# Designing a minibinder against oyster centromere protein M

This site on centromere protein M from oysters (Ostreidae) poses a mixed chemical problem. Exposed strand edges need backbone hydrogen-bond partners, hydrophobic side chains need cover, and an acidic tail lies alongside both. A 63-residue minibinder has to meet all three demands with one small fold.

Target sequence, possibly one domain of the protein: MGDSVLMPYNKVPQYQLATVLLVGSEGLGKHKFGKCLINNTWFYLQVRTTITLPLPSSPDTDRPRIDYICFLIDLTSRDSLKTVEESLKHVDVRYFLGKCCFVALKVKNPEKRAIFIEQIAQLSKQYNSDVLYGSFETDDESAFLAEQILKSVEIAAGLKKNVSPMFLECTRSAVAREDAEEELVQ

Starting binder: MLSEADAEELVRLLAAAGALPENVRVHPFREYDKGELGYYIQVRGLSPAVRRAIRDFRARLAQ

A model of the two together, with the target as the first chain:
């Protein structure tokens, strides 16, 4: 995993690390969205993607810590929903305590919609987990979804504990220091 | 995505160009269904030397 990357001067303490898993059918843009999450994050983030759960069998003994799961649902595909429902059977119940969400995609194609919104609302209620509605069509739409998810990932990974909201606003706003130019190298 | 070897090289080149460790983040990215592991490197503070290092690195990758 990321442990094999040599970083002698910049090893991040483990409490500064969050790992997100994106689960969804092939073709939904999981890789592109994972890149979007990395591009918009203010903390060290590892991204994992898979089509279904359980994860494929692997001899890799470096089992990932998964702090947050995003289930991507294509509103134009009944199979997309069925795959997510099946994957949910392999998820520890502790993830339903603020450590996962559903992302309902392709909201701008109602003529092709194959899933009733009530079915998504029912999943949200059944698994006590939020639903985000949106699209990956533009960078701005993707960034908006990414920002909402990253706020939840930060909390789920325990990166935002013991800091007063008033103290953050007054003394340590990371937003105030985001004027520095950034680049993502792929 | 960058390979592990390329990510290690880029981190070294960025340090040589003056990038502070806190301004360089390495983000592992694993696609389980494809069995692929790669890396994205987020760089903050793009001095002329850092920009040059990134540009030269990308040119070498493009071959």

All structures and binding effects here are computed, and none has been tested experimentally.

The binder's first strand pairs with target Val47 and Thr49, and its second with target Glu183 and Val185. Each round mutates the running best, initially the starting binder. Mutated positions are always the binder's.

## Round 1: Arg30→Lys/Ile41→Glu

Arg30 pairs with the target backbone at Val47 and Thr49 and forms a salt bridge with target Asp60, close to the like-charged Arg48. Ile41 makes a backbone hydrogen bond with target Val185.

Against the running best, these mutations are predicted to leave a far poorer binder. No reliable pose emerges. A charge replacing hydrophobic Ile41 may unsettle the second strand, though Lys30 could contribute.

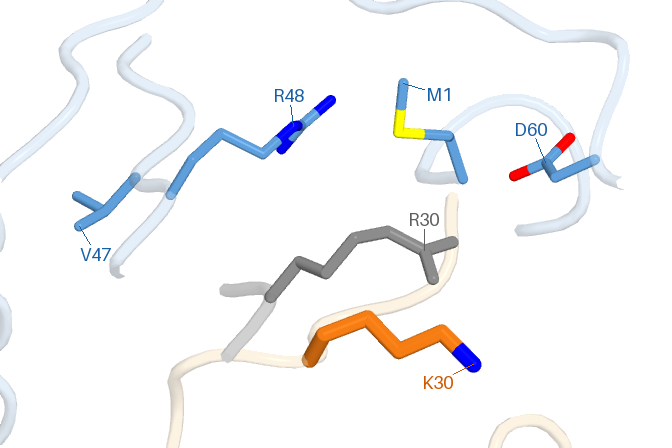
Arg30→Lys overlaid on the earlier pose near target Val47, Arg48 and Asp60, with the old side chain gray, the new one orange and target residues blue. Each close-up shows one of several predicted models, with close polar atoms joined by dashes; the text goes by what most predictions agree on, which may be fewer bonds.

## Round 2: Arg30→Tyr/Gly45→Arg

Arg30 sits between opposite target charges, Arg48 and Asp60. Gly45, in a loop, hydrogen-bonds to the backbone of target Glu181.

The predicted effect on binding is positive, and this becomes the running best. Both positions keep their backbone bonds. Tyr30 gives up the salt bridge but removes the repulsion with Arg48, while Arg45 adds positive charge near the acidic tail. Either could explain the gain.

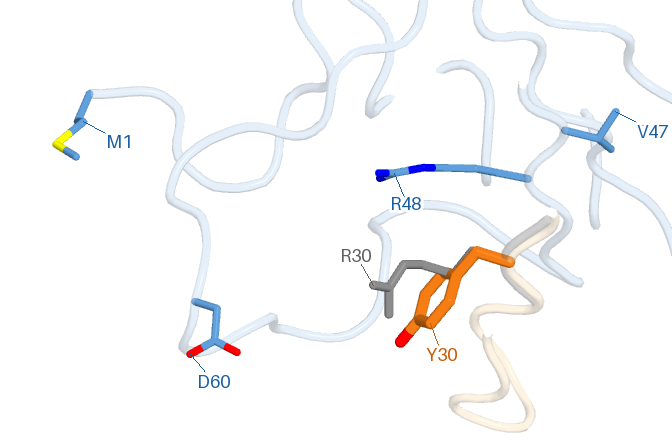
Arg30→Tyr with target Val47, Arg48 and Asp60.

## Round 3: Glu31→Pro/Arg58→Ile

Glu31, in the first strand, hydrogen-bonds to target His31. Arg58, in the second helix, packs against target Glu183 and forms a salt bridge with it.

In this variant, the modeled interaction is weakened. Pro31 only grazes target Thr49, Ile58 makes no lasting contact, and binder Asp33 loses some of its hold. Both lost polar interactions probably matter, and proline generally suits strands poorly.

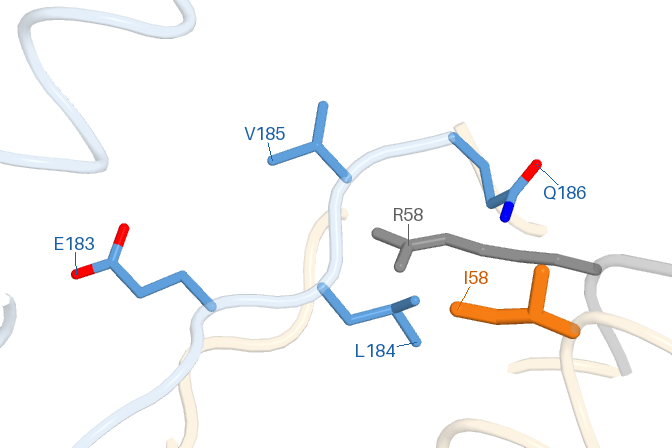
Arg58→Ile with target Glu183, Leu184 and Val185.

## Round 4: His27→Asn/Tyr32→Glu

His27, in the first strand, rests on target Ile38, Tyr44 and Leu45. Tyr32, in the following loop, lies against target Leu21, Arg48, Thr50, Leu55 and Pro56.

Binding-wise, the variant is predicted to be severely impaired. Asn27 keeps a hydrogen bond to the Leu45 backbone but packs only on Ile38. Glu32 gains a salt bridge with Arg48 while losing Leu21 and Pro56. The new charge pair apparently cannot replace the packing of two rings.

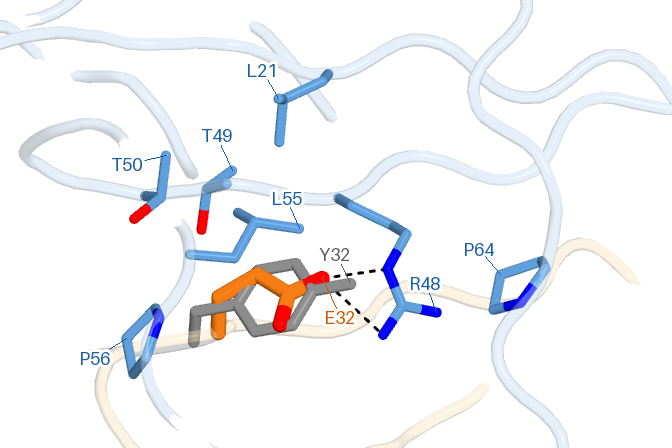
Tyr32→Glu with target Leu21, Arg48, Thr50, Leu55 and Pro56.

## Round 5: Phe57→Tyr

Phe57, in the second helix, packs against target Val185.

Predicted binding stays about level with the running best, and the mutation is not kept. Tyr57 only brushes Val185, suggesting that this contact contributes little.

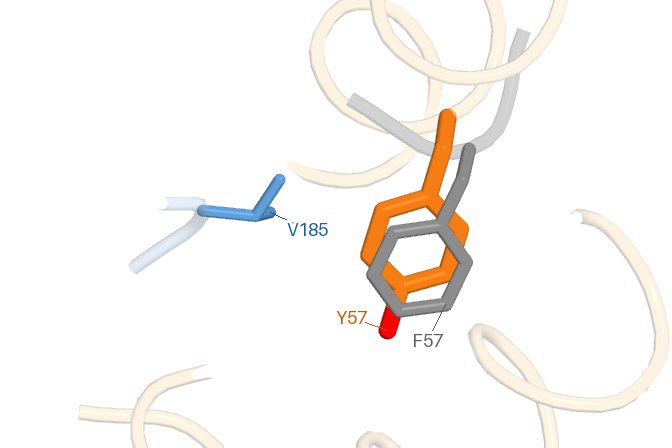
Phe57→Tyr with target Val185.

## Round 6: Arg25→Tyr/Ile41→Arg

Arg25, in the first strand, hydrogen-bonds to the backbone of target Trp42 and lies along target Trp42, Phe43 and Tyr44. Ile41 pairs with target Val185.

The computed effect on binding is strongly negative, with no dependable pose. Both charges have now fared badly at position 41, which may point to a need for isoleucine, but each came with another mutation.

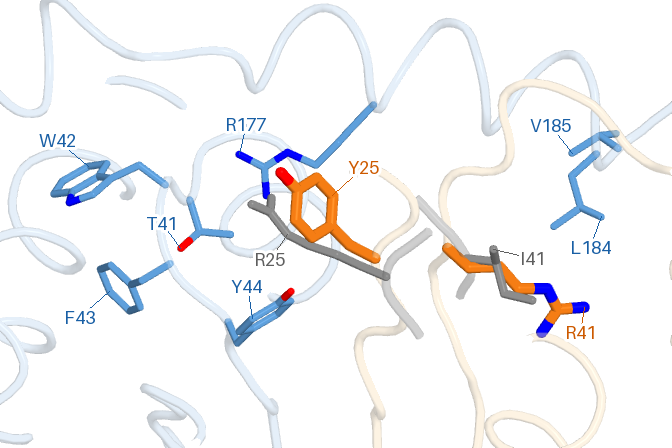
Arg25→Tyr/Ile41→Arg with target Trp42, Phe43, Tyr44 and Val185.

## Round 7: Glu31→Asp/Gln42→Lys

Glu31 hydrogen-bonds to target His31. Gln42, in the second strand, hydrogen-bonds to target Glu182 and the backbone of target Thr41.

In this variant, the predicted interaction is strengthened, making it the running best. Asp31 keeps its hydrogen bond and also packs against His31. Lys42 forms a salt bridge with Glu182 and bonds to the target backbone at Ile38, Asn39 and Thr41. An amine suits this cluster of oxygens, although either mutation may be responsible.

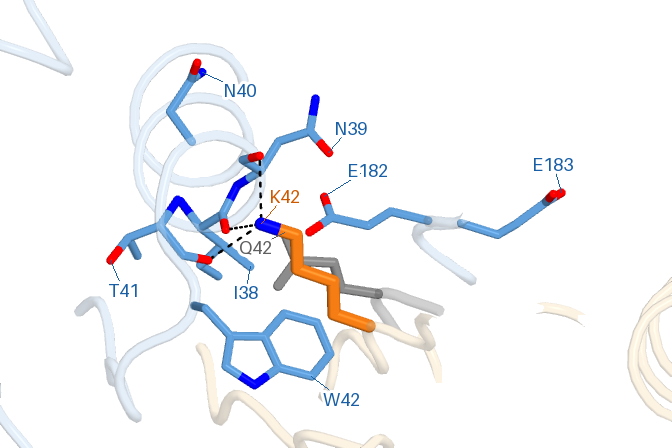
Gln42→Lys with target Ile38, Asn39, Thr41 and Glu182.

## Round 8: Asp31→Glu/Lys42→Tyr

Asp31 sits against target His31, and Lys42 links the target's Ile38–Thr41 backbone to its Glu182.

Binding-wise, the variant is expected to be impaired. Glu31 keeps only the hydrogen bond, and Tyr42 scarcely reaches target Asn39. Losing the lysine's polar network is the likelier cause, though it is not isolated.

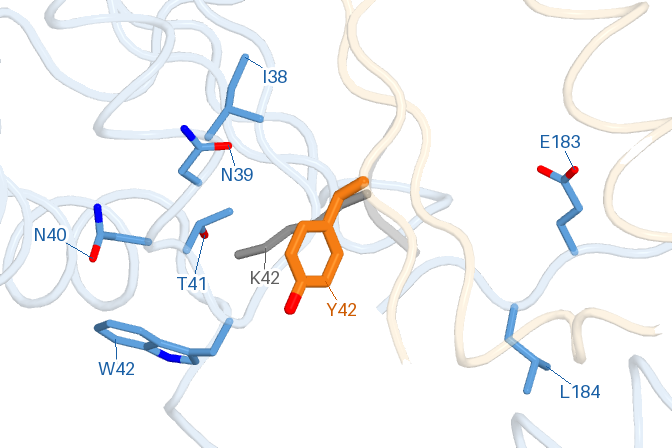
Lys42→Tyr with target Ile38, Asn39 and Thr41.

## Round 9: Val11→Ile/Ile41→Tyr

Val11, in the first helix, has no consistent target contact. Ile41 pairs with target Val185.

Against the running best, the pair is predicted to leave a poorer binder. Ile11 picks up target Tyr9 and Asn10, and Tyr41 keeps the backbone bond. These contacts do not explain the loss.

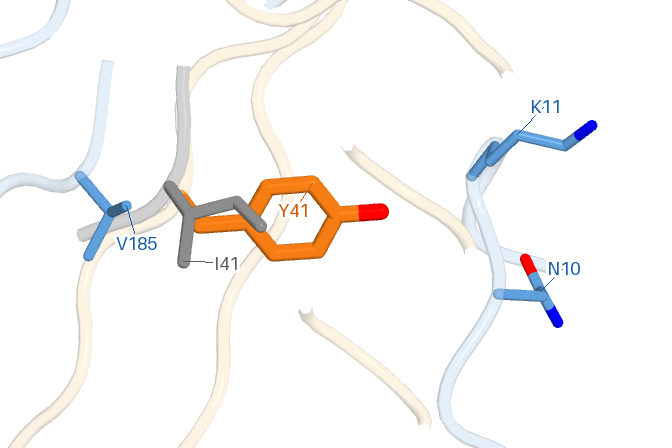
Ile41→Tyr with target Asn10, Lys11 and Val185.

## Round 10: Tyr32→Arg/Ile41→Leu

Tyr32 covers the target patch around Leu21 and Leu55 and hydrogen-bonds to target Arg48. Ile41 again pairs with target Val185.

The predicted effect on binding is strongly negative, and no trustworthy pose is found. Arg32 would put a positive charge beside Arg48 and, like glutamate, remove the ring. Leu41 may add to the damage.

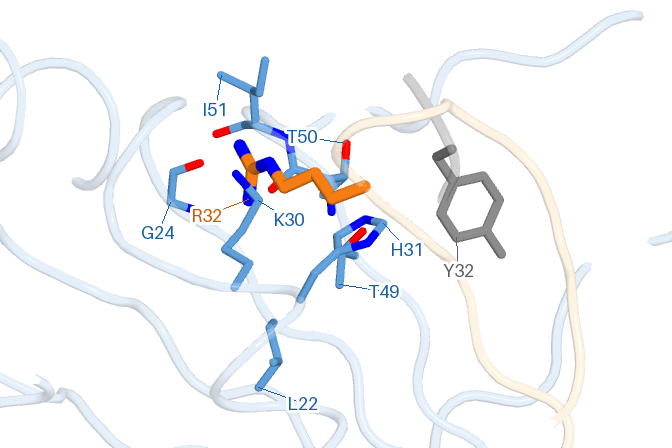
Tyr32→Arg overlaid on the earlier pose, with target Lys30, His31, Thr49 and Thr50.

## Round 11: Leu46→Gly

Leu46, in a loop, lies across target Glu181, Glu182 and Glu183.

In this variant, the modeled interaction is roughly preserved, and the running best stands. Gly46 makes no regular contact, so leucine probably gains little from touching these charged residues.

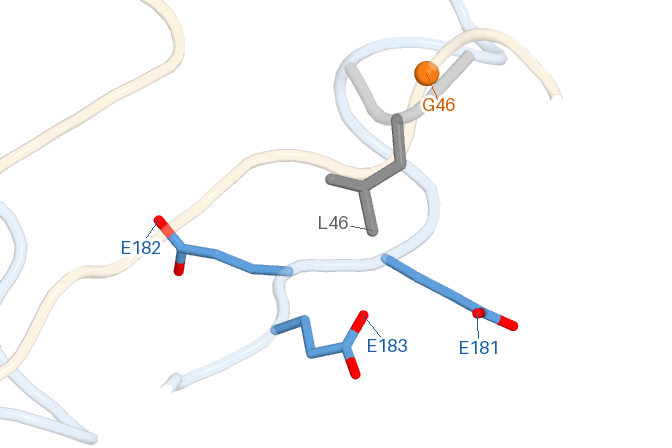
Leu46→Gly with target Glu181, Glu182 and Glu183.

## Round 12: Glu22→Asp/Phe29→Lys

Glu22, in a loop, has no stable target contact. Phe29, in the first strand, packs against target His31, Gly34, Val47 and Thr49.

Binding-wise, the variant is predicted to be impaired. The binder adopts a different pose, with Lys29 pairing with target Asp130 and Asp22 near the like-charged target Glu169. Lysine plausibly fits the original, largely nonpolar surface poorly.

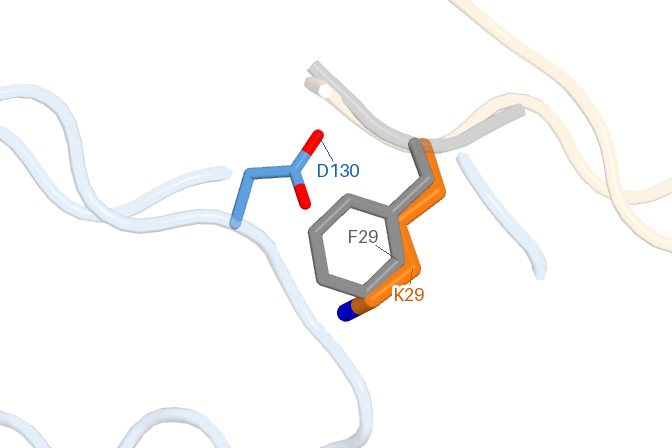
Phe29→Lys with target Asp130, the old binder overlaid on the new pose.

## Round 13: Pro21→Met/His27→Val

Pro21, in a loop, makes no persistent target contact. His27 packs on target Ile38 and Tyr44 and hydrogen-bonds to the backbone of target Leu45.

Against the running best, these mutations are predicted to leave a far poorer binder, without a credible pose. Valine lacks histidine's ring and polar nitrogens, and losing proline may also loosen the binder's loop.

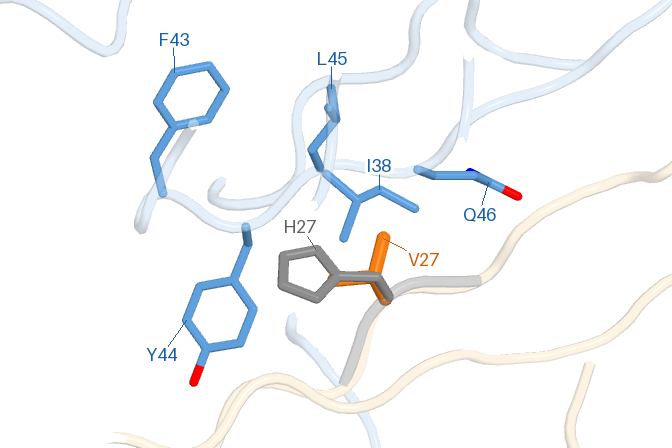
His27→Val overlaid on the earlier pose, with target Ile38, Tyr44 and Leu45.

## Round 14: Leu37→Gln

Leu37, in the second strand, has no sustained contact with the target.

The computed effect on binding is positive, and this becomes the running best. Gln37 has no sustained contact either, so the interface offers no explanation. A polar residue may simply suit this part of the binder.

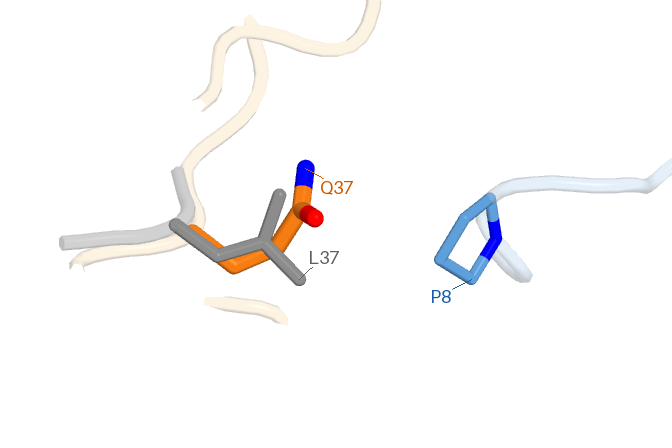
Leu37→Gln with target Pro8.

## Round 15: Leu2→Tyr/Arg25→Ala

Leu2, near the binder's N-terminus, touches target Val185 and Gln186. Arg25 packs on target Tyr44 and bonds to the target's Trp42 backbone.

In this variant, the predicted interaction is about preserved, and neither mutation is kept. Tyr2 retains Val185 and Ala25 retains Tyr44. Arginine's hydrogen bond looks dispensable, which casts more suspicion on Arg41 in round 6.

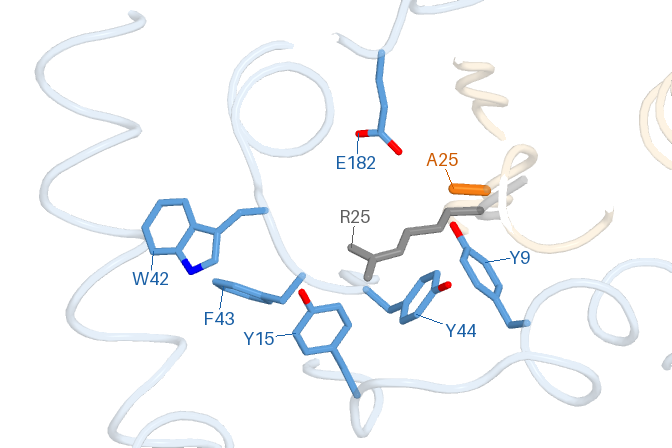
Arg25→Ala with target Trp42, Phe43 and Tyr44.

## Round 16: Phe29→Leu

Phe29 sits between the target helix carrying His31 and Gly34 and the target strand carrying Val47 and Thr49.

Binding-wise, the variant is predicted to be essentially unchanged, so Phe29 stays. Leu29 keeps all those contacts except Thr49. Taken with round 12, this suggests that hydrophobicity matters more here than aromaticity.

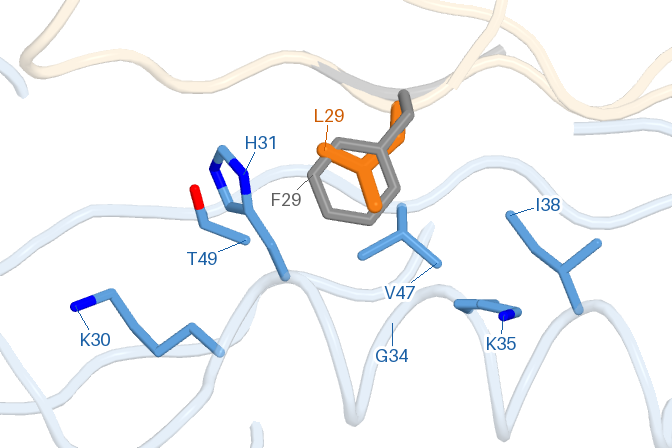
Phe29→Leu with target His31, Gly34, Val47 and Thr49.

## Round 17: Tyr39→Ile/Ile41→Val

Both positions lie in the second strand, where Tyr39 skims target Val185 and Ile41 pairs with its backbone.

Against the running best, the pair is predicted to leave a far poorer binder. Both contacts survive, but binder Asp31 loses target His31 and binder Lys42 loses its packing on target Ile38. The smaller side chains may disturb the binder's own packing and shift the sheet.

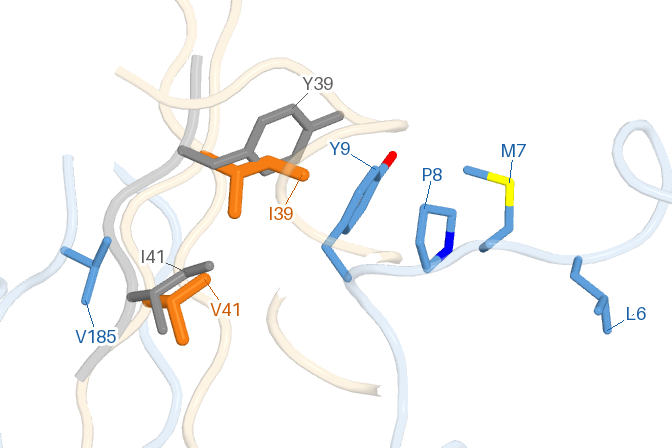
Tyr39→Ile/Ile41→Val with target Pro8, Tyr9 and Val185.

## What this target wants

The best design carries Arg30→Tyr/Glu31→Asp/Leu37→Gln/Gln42→Lys/Gly45→Arg. It is predicted to bind far better than the start, with a confidently modeled interface.

Final binder: MLSEADAEELVRLLAAAGALPENVRVHPFYDYDKGEQGYYIKVRRLSPAVRRAIRDFRARLAQ

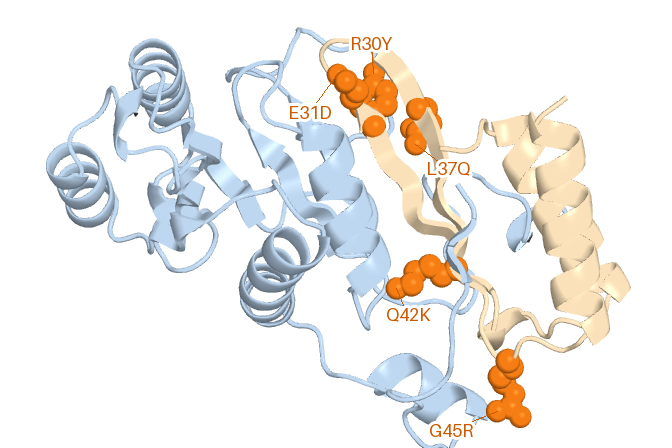
The final complex, with the target pale blue, the binder pale orange and side chains that differ from the start as orange spheres.

The predictions favor two paired strands, with binder positions 28, 30 and 32 along target Val47 and Thr49, and positions 41 and 43 along target Val185 and Glu183. Around the first, they favor binder His27 against target Ile38 and Tyr44, a hydrophobic residue at 29, uncharged tyrosine at 30, aspartate at 31 beside target His31, and Tyr32 on the target's Leu21/Leu55 patch. Near the acidic tail, they favor binder Lys42 and Arg58 opposite target Glu182 and Glu183. Most of these preferences rest on paired mutations, whereas the benefit of glutamine at 37 appears on its own.

Binder positions 2, 25, 46 and 57 tolerate some change. The models argue against charges at 29 or 32, proline at 31, and replacing His27. They also favor leaving Ile41 alone: every variant that changes it is predicted to bind worse, although each carries a second mutation.